# Changing a minibinder against a Comamonas DNA-binding protein

Target, a DNA-binding protein from Comamonas: MNLENAWYGNRQIIQSETPAANATILVGDALLDNICQRLEKELPAVAYMDQDALALLIGVAPKTLANRRAMYPERYPAPIYFGGNKKPLFPRSDILNWLAREEYQAKSIHWHRCV

Starting binder: SKEEEEERKRLEKAVEEFVDELMEDLREAIEEDPSSDDKVPVLIQVEGNMALLEGLRGKPFRVTLSGAIPRSKLDETLEEWKKWFVEEILRKAQ

Backbone model:
């Protein structure tokens, strides 16, 4: 067992305590994991979403999503096509990971600076 | 009253000491983070009730702050976060 890794891993989730208060600190990967766990509970319990469902989930028109996917395919989850079907489907796990990373990047904004 | 002023000073000291320790824990967590990225995303949630300290009054409070902390400006950013946490906790804890 690598003792340095054990100590370091625990430091990403910090509990700071006094008799009257405690704090939880989430840094980097621990914050990403926290976002993933929340989204796992919030996303619909379906194996796949079609493009209309994905567009609804992120609050854009389906045509807008289709155009963005065509223009910047690397910025969106990759579609899967079953049995020669031309209708794109997106696995739930890929949507979850994609949303988690988007929210993680967006958390660069301090609360007071956003207002 | 004199008694009320002494209680306020003890509350302020307790909050400042807690936040000082919190900022040092955060600094250590950021310095130990394996990422090479300059900006480190962070979320901090503080919960408490100062009435649990002897001789103090207060109500339950919960304060959350999130943002990305630039490693290149770590000291400056932690000082800003410290000031914010002290003010916010004192505002909500009373």
């Amino acid at each position: 067992m690598n003792l340095e890794n054990a100590w370091y891993g625990n430091r990403q989730i910090i509990q700071s305590e006094t008799p009257a208060a405690n704090a939880t600190i989430l840094v980097g990967d621990a914050l990403l994991d926290n976002i993933c766990q929340r989204l796992e509970k919030e996303l619909p319990a379906v194996a796949y979403m079609d493009q209309d469902a994905l567009a609804l989930l992120i609050g854009v028109a389906p045509k807008t999503l289709a155009n963005r996917r065509a223009m910047y395919p690397e910025r969106y989850p990759a579609p899967i096509y079953f049995g020669g079907n031309k209708k794109p489907l997106f696995p739930r796990s890929d949507i979850l990971n994609w949303l988690a990373r988007e929210e993680y990047q967006a958390k660069s904004i301090h609360w007071h600076r956003c207002v | 009253s004199k008694e009320e002023e002494e209680e306020r000073k003890r509350l302020e000291k307790a909050v400042e000491e807690f936040v000082d320790e919190l900022m040092e824990d955060l600094r250590e967590a950021i310095e130990e983070d394996p990422s090479s990225d300059d900006k480190v995303p962070v979320l901090i949630q503080v919960e408490g009730n100062m009435a649990l300290l002897e001789g103090l009054r207060g109500k339950p409070f919960r304060v959350t702050l999130s943002g990305a902390i630039p490693r290149s400006k770590l000291d400056e950013t932690l000082e800003e976060w410290k000031k914010w946490f002290v003010e916010e906790i004192l505002r909500k804890a009373q």

Every structure and binding effect described here is predicted by computer, not measured.

## Leucine 43 to arginine, glutamate 47 to lysine

On the binder's first strand, Leu43 lies against target Leu26 and Leu31, and Glu47 pairs its backbone with target Asn22. How do two positive side chains fare here?

Result: The variant scores below the start, which remains the working design. The model cannot place it reliably, possibly because arginine brings a charge among hydrophobic leucines.

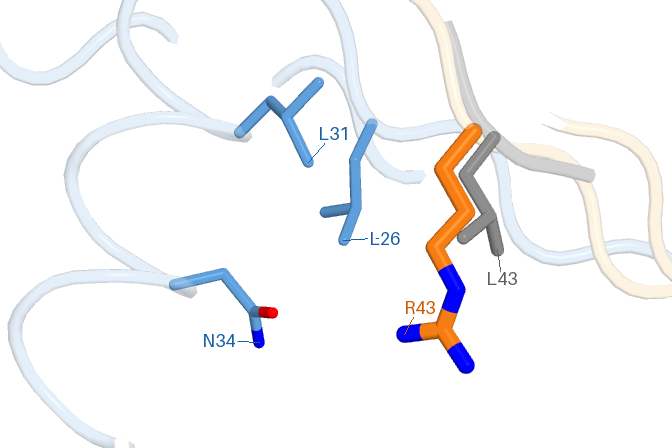
Leucine 43 to arginine, with the old side chain gray, the new one orange, and target Leu26, Leu31 and Asn34 blue. In every panel, a dashed line is a polar contact in that particular model; the text counts only contacts that most of the models share.

## Phenylalanine 18 to asparagine, leucine 43 to valine, glycine 67 to arginine

Phe18, on the binder's first helix, touches target Ala21, Leu43 meets the two target leucines, and Gly67, on the second strand, grazes target Lys107 to His110. What follows from replacing all three?

Result: The combination is predicted to be harmful, and no dependable complex emerges. Lost hydrophobic surface or crowding by arginine could be responsible.

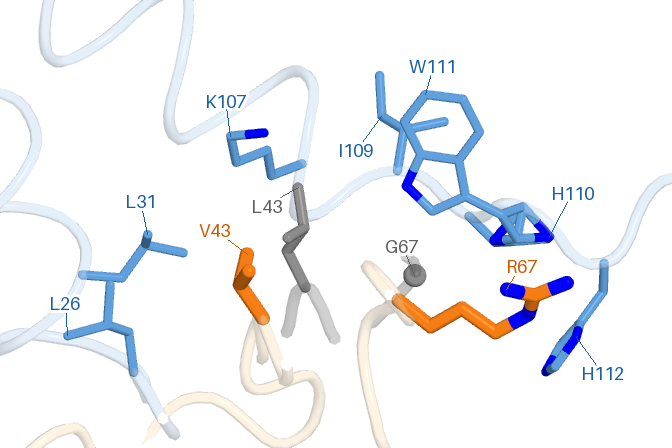
Leucine 43 to valine and glycine 67 to arginine, with target Leu26, Leu31, Lys107 and His110.

## Leucine 43 to isoleucine, isoleucine 44 to phenylalanine, leucine 65 to methionine

Binder Leu43 and Ile44 rest on target Leu26 and Ile25 respectively, while binder Leu65 skims target His110 and Trp111. Does exchanging these for other hydrophobic residues matter?

Result: The variant is inferior by the score. Its placement is too uncertain for contacts to explain why.

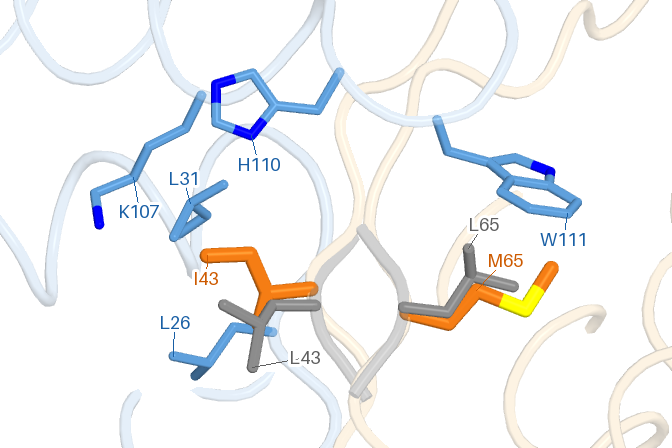
Leucine 43 to isoleucine and leucine 65 to methionine, with target Leu26, Leu31, His110 and Trp111.

## Proline 41 to threonine, glycine 67 to serine

Pro41, on the binder's first strand, pairs with the backbone of target Gly28 and touches target Tyr104. Binder Gly67 makes only glancing contact. What do two small hydroxyl-bearing residues do?

Result: This variant scores far above the start and becomes the working design. Thr41 keeps proline's contacts and adds target Leu31, Lys107 and Ser108. Ser67 pairs with the backbone of target Lys107 and hydrogen-bonds to target His110. Elsewhere, binder Glu21 and Asp25 gain salt bridges to target Arg11. Both new residues probably suit a strand better than rigid proline and flexible glycine, though their contributions cannot be separated.

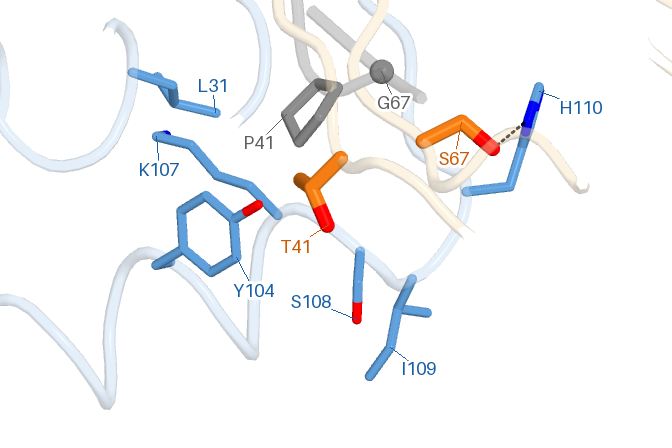
Proline 41 to threonine and glycine 67 to serine, with target Tyr104, Lys107, Ser108 and His110.

## Leucine 22 to glutamate, leucine 43 to phenylalanine

Leu22, on the binder's first helix, covers target Ala23 and Ile25, and binder Leu43 still meets target Leu26 and Leu31. How are a charge and a ring received?

Result: The pair is predicted to be about neutral and is not kept. Glu22 touches Ala23 but not Ile25, while Phe43 retains both leucines and adds target Lys107. A loss and a gain may cancel.

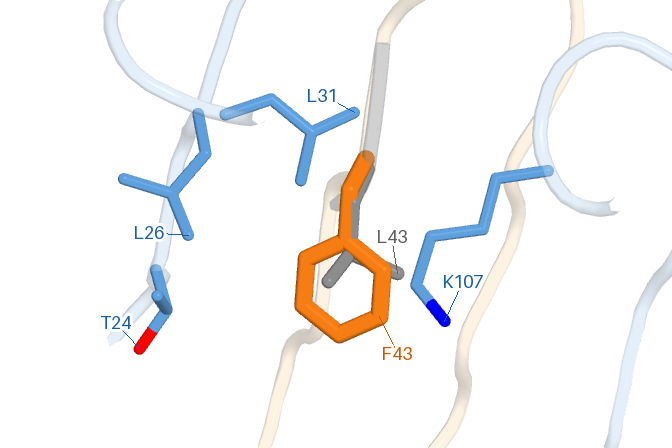
Leucine 43 to phenylalanine, with target Thr24, Leu26, Leu31 and Lys107.

## Leucine 26 to alanine, leucine 56 to glutamate, arginine 62 to glutamate

The binder's own Leu26, on its first helix, touches target Ile25, and its loop residue Leu56 has no lasting partner. Arg62, on its second strand, pairs with the backbone of target Val115. How does this more acidic binder compare?

Result: It is superior by the score, and all three changes enter the working design. Ala26 still reaches Ile25, and Glu56 stays unengaged. Glu62 keeps the backbone bond, rests against Val115 and forms a salt bridge with target Arg113. Replacing a like charge with an opposite one plausibly helps, although that change is not tested alone.

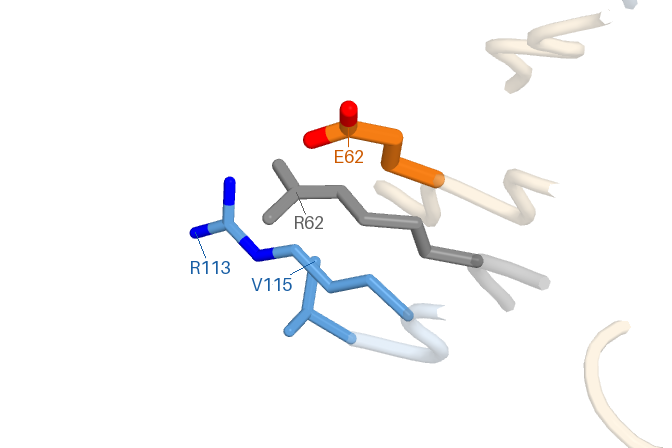
Arginine 62 to glutamate, with target Arg113 and Val115.

## Leucine 22 to phenylalanine, proline 60 to glutamate, glutamate 62 to aspartate

In the binder, Leu22 contacts target Ala23 and Ile25, loop residue Pro60 brushes target Val115, and Glu62 bridges to target Arg113. What comes of a ring, an extra acid and a shorter acid?

Result: By the model, this variant is less likely to bind than the working design. Asp62 and Glu60 preserve the earlier contacts, but Phe22 trades Ile25 for target Arg11, which loses its salt bridge to binder Glu21. The ring may disturb that charged patch.

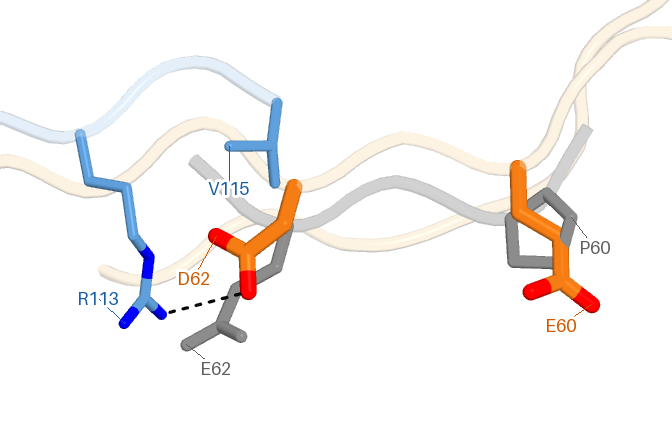
Glutamate 62 to aspartate and proline 60 to glutamate, with target Arg113 and Val115.

## Valine 40 to serine, valine 63 to tyrosine, alanine 68 to tyrosine

On the binder's strands, Val40 lightly touches target Val27 and Gly28, Val63 grazes target Arg113 and Cys114, and Ala68 sits against target Ser108, bonded backbone to backbone. How do a serine and two tyrosines fare?

Result: They are predicted to be strongly deleterious, and the model settles on no trustworthy arrangement. Tyrosine may be too large for the space beside Ser108.

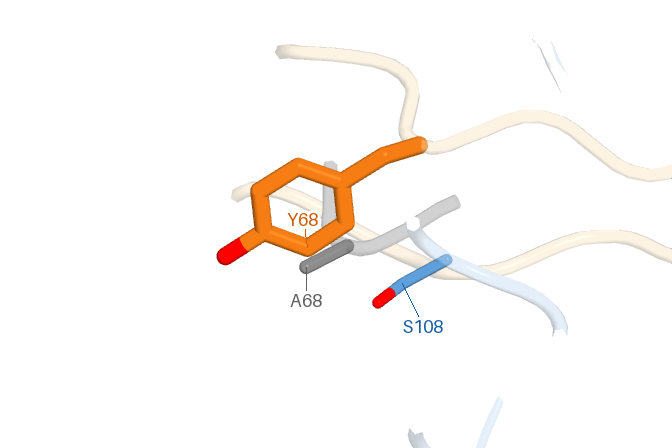
Alanine 68 to tyrosine, with target Ser108.

## Serine 66 to isoleucine, alanine 68 to phenylalanine

Binder Ser66 hydrogen-bonds to the backbone of target Lys107 and pairs with target Trp111, while binder Ala68 adjoins target Ser108. What does hydrophobic bulk do on this strand?

Result: The variant scores far below the working design and has no reliable docking position. Isoleucine lacks serine's hydroxyl, and a ring at 68 may again crowd the target.

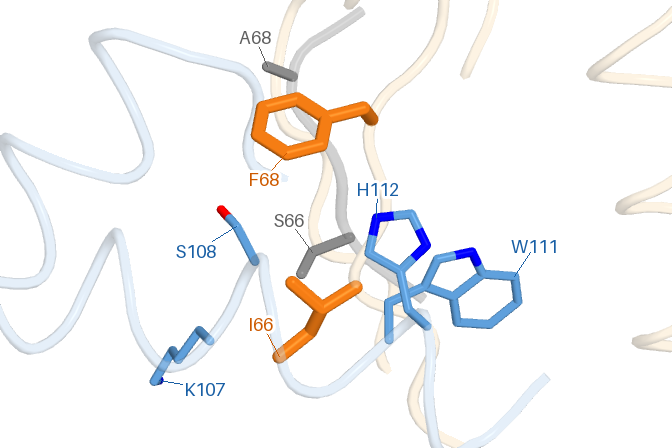
Serine 66 to isoleucine and alanine 68 to phenylalanine, with target Lys107, Ser108 and Trp111.

## Alanine 51 to isoleucine, leucine 65 to methionine

Ala51, in a binder loop, hydrogen-bonds through its backbone to target Gln15. Binder Leu65 only skirts target His110 to His112. What is the effect of changing both?

Result: Binding becomes much less likely, by the model, and the binder sits differently. Ile51 touches target Ile13 without the Gln15 bond, and Met65 has no consistent contact. The loop may not accommodate a branched residue in its former position.

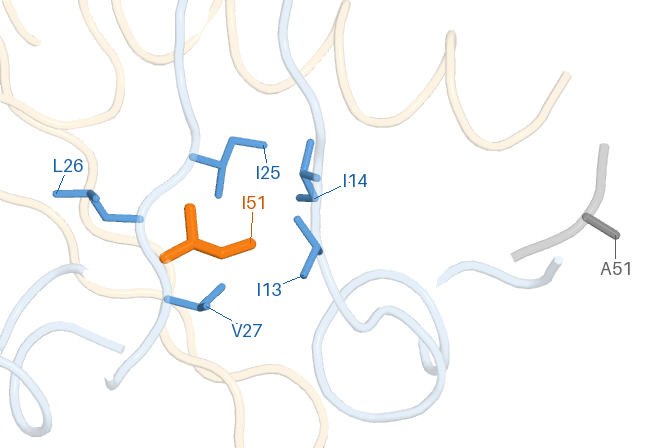
Alanine 51 to isoleucine, with the earlier binder overlaid on the variant and target Ile13, Ile14 and Ile25 drawn.

## Methionine 50 to glutamate, valine 63 to isoleucine

Met50, in the same binder loop, nestles among target Ile13, Gln15 and Ala20. Binder Val63 grazes target Arg113 and Cys114. How does this pair of changes score?

Result: It scores below the working design. Glu50 makes no lasting contact, binder Ala51 loses its bond to Gln15, and Ile63 hardly reaches Arg113. Methionine's nonpolar chain probably anchors the loop in a way glutamate cannot.

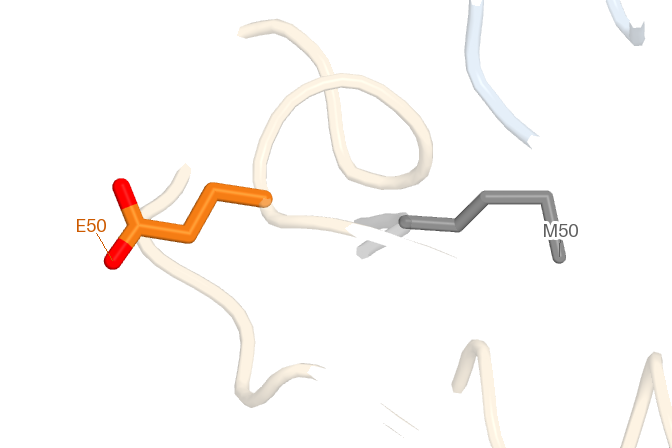
Methionine 50 to glutamate, with the earlier binder overlaid on the variant.

## Aspartate 25 to glutamate, glutamate 47 to asparagine, phenylalanine 61 to isoleucine

In the binder, Asp25 forms a salt bridge with target Arg11, Glu47 pairs with target Asn22, and Phe61 brushes target Val115. What happens when all three change?

Result: The set is predicted to be harmful. Asn47 and Ile61 keep their predecessors' contacts, but Glu25 loses the bridge and merely skims target Ile25. The acid's length may therefore matter as well as its charge.

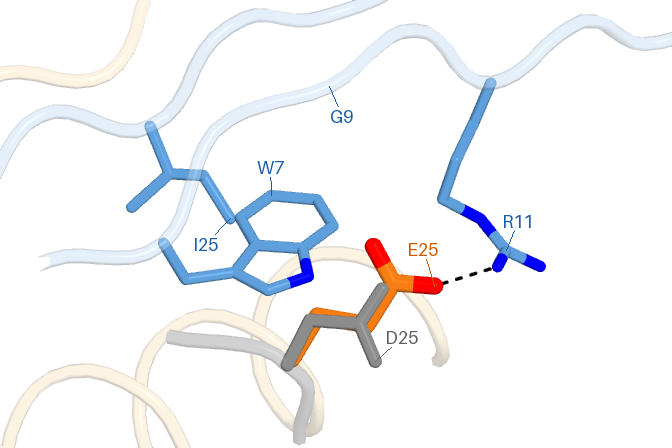
Aspartate 25 to glutamate, with target Trp7, Arg11 and Ile25.

## Threonine 41 to proline, threonine 64 to glycine, serine 66 to asparagine

Binder Thr41 now hydrogen-bonds to target Ser108. On the second strand, Thr64 lies on target Trp111 and pairs with target Arg113, while Ser66 bonds to target Lys107 and Trp111. How does the binder fare without these three hydroxyls?

Result: It is far inferior by the score, with no convincing bound structure. Proline and glycine probably destabilize the two strands that pair with the target.

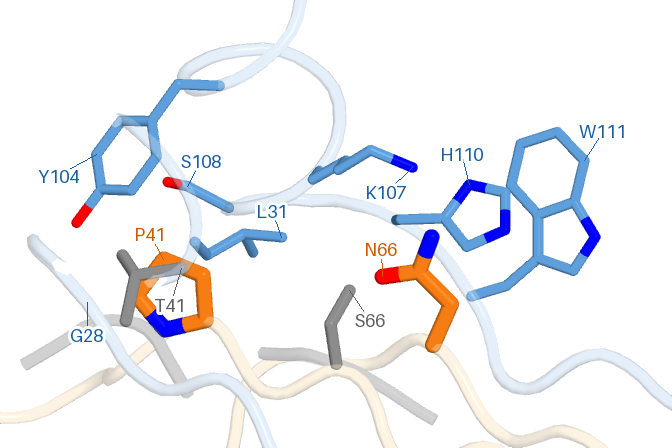
Threonine 41 to proline and serine 66 to asparagine, with target Gly28, Lys107, Ser108 and Trp111.

## Aspartate 25 to asparagine, threonine 41 to proline, serine 67 to glycine

Binder Asp25, Thr41 and Ser67 bond to target Arg11, Ser108 and Lys107 respectively. What if the first loses its charge and the others return to their starting identities?

Result: The changes are predicted to be very harmful, and the binder shifts. Asn25 lies against target Gln12 and Ile14 with no salt bridge. Pro41 and Gly67 keep their backbone pairing, but the hydrogen bond from 41 to Ser108 disappears. This fits the earlier gain from threonine and serine, though the lost charge may also count.

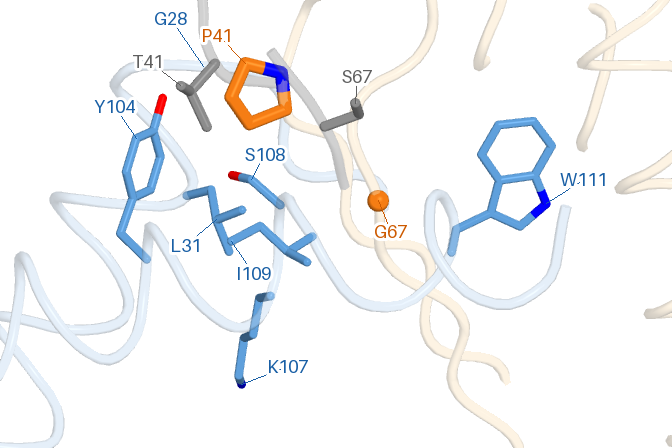
Threonine 41 to proline and serine 67 to glycine, with target Gly28, Tyr104, Lys107 and Ser108.

## Serine 66 to asparagine, glutamate 88 to serine

Binder Ser66 bonds to the backbones of target Lys107 and Trp111, and Glu88, on the binder's second helix, touches target Cys114. Can other polar residues stand in?

Result: The variant scores far below the working design. Asn66 still touches Lys107 but loses both hydrogen bonds, and Ser88 no longer holds Cys114. Serine's small size at 66 may be what lets the backbones meet.

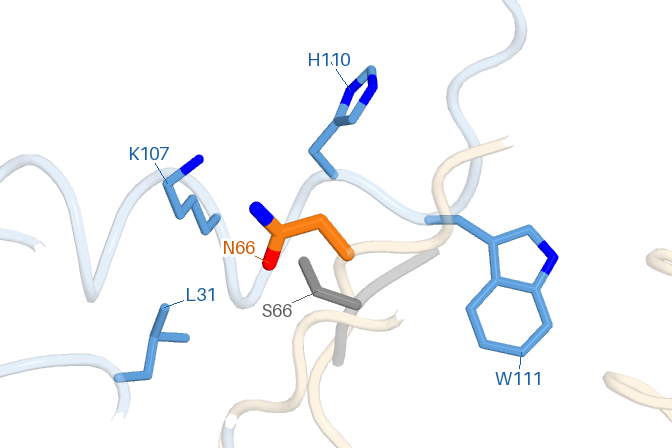
Serine 66 to asparagine, with target Lys107, His110 and Trp111.

## Isoleucine 44 to methionine, glutamate 62 to alanine

Binder Ile44 rests on target Ile25, and binder Glu62 engages target Arg113 and Val115. What follows from lengthening one and trimming the other?

Result: The pair is predicted to be deleterious. Met44 keeps Ile25, whereas Ala62 retains only the backbone bond to Val115. Losing the salt bridge and side-chain packing is the likely cost, consistent with the earlier gain when Glu62 arrives.

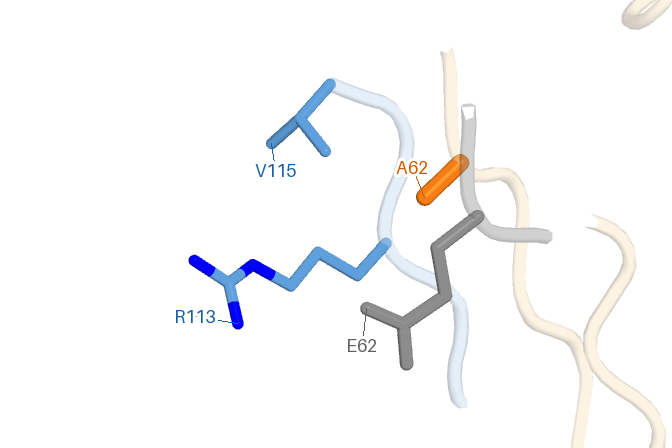
Glutamate 62 to alanine, with target Arg113 and Val115.

## Leucine 43 to isoleucine, glutamine 45 to tyrosine

Binder Leu43 pairs with target Leu26 and now touches target Leu31 and Lys107. Binder Gln45 pairs with target Thr24. How do isoleucine and tyrosine, both common in strands, compare?

Result: The variant is inferior by the score. Both positions keep their contacts, which leaves the drop unexplained locally. Farther off, binder Thr41 loses its hydrogen bond to target Ser108, and binder Asp33 bonds to the backbone of target Asp29, bringing like charges close.

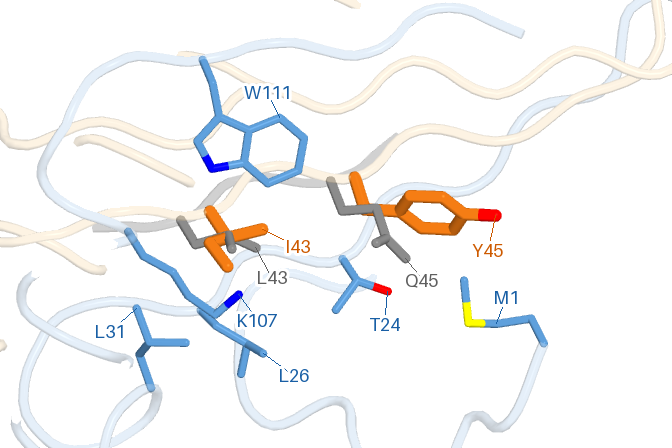
Leucine 43 to isoleucine and glutamine 45 to tyrosine, with target Thr24, Leu26, Leu31 and Lys107.

## Aspartate 25 to glutamate, glutamate 32 to methionine, glutamate 54 to isoleucine

On the binder's first helix, Asp25 bridges to target Arg11 and Glu32 has no regular partner. Its loop residue Glu54 grazes target Ser16. What does lengthening one acid and removing two do?

Result: By the model, the variant is less likely to bind, so the working design stands. Met32 just reaches target Asn5, and Ile54 is unengaged. Glu25 again loses the Arg11 bridge, suggesting that aspartate has the more suitable reach.

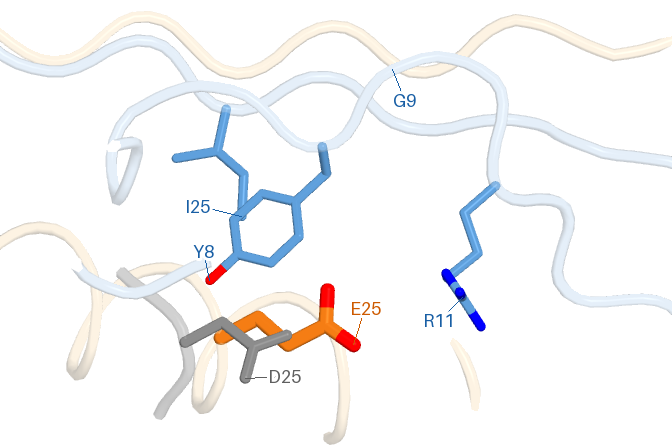
Aspartate 25 to glutamate, with target Tyr8, Arg11 and Ile25.

## The final design and what the target wants

The best design scores far above the start: SKEEEEERKRLEKAVEEFVDELMEDAREAIEEDPSSDDKVTVLIQVEGNMALLEGERGKPFEVTLSSAIPRSKLDETLEEWKKWFVEEILRKAQ

It carries leucine 26 to alanine, proline 41 to threonine, leucine 56 to glutamate, arginine 62 to glutamate and glycine 67 to serine.

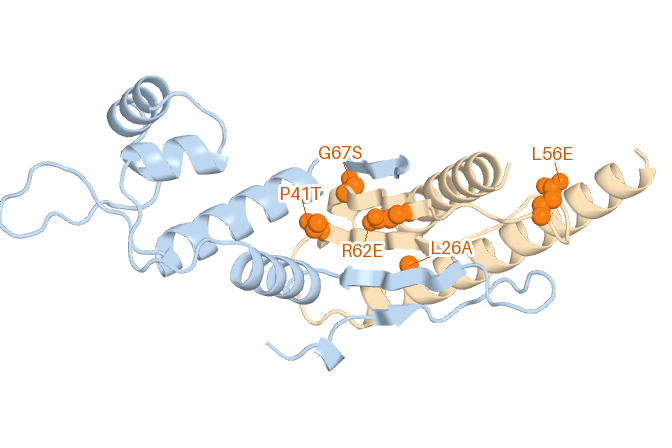
The final complex, with the target pale blue, the binder pale orange and side chains that differ from the start as orange spheres.

The predictions favor two binder strands paired with the target's backbone: positions 41 to 47 along target Gly28 to Asn22, and 62 to 68 along target Val115 to Lys107. Because every variant combines changes, single-residue preferences are inferences. On the first strand they point to threonine at 41 and leucine, or perhaps phenylalanine, at 43. On the second they point to glutamate at 62 facing target Arg113, threonine at 64, serines at 66 and 67, and alanine at 68. Around the strands, they favor binder Glu21 and Asp25 beside target Arg11, and nonpolar Met50 beside a small Ala51.

The predictions argue against proline at 41, glycine at 64 or 67, larger residues at 66 or 68, arginine, valine or isoleucine at 43, an acid at 50, and a longer or uncharged side chain at 25.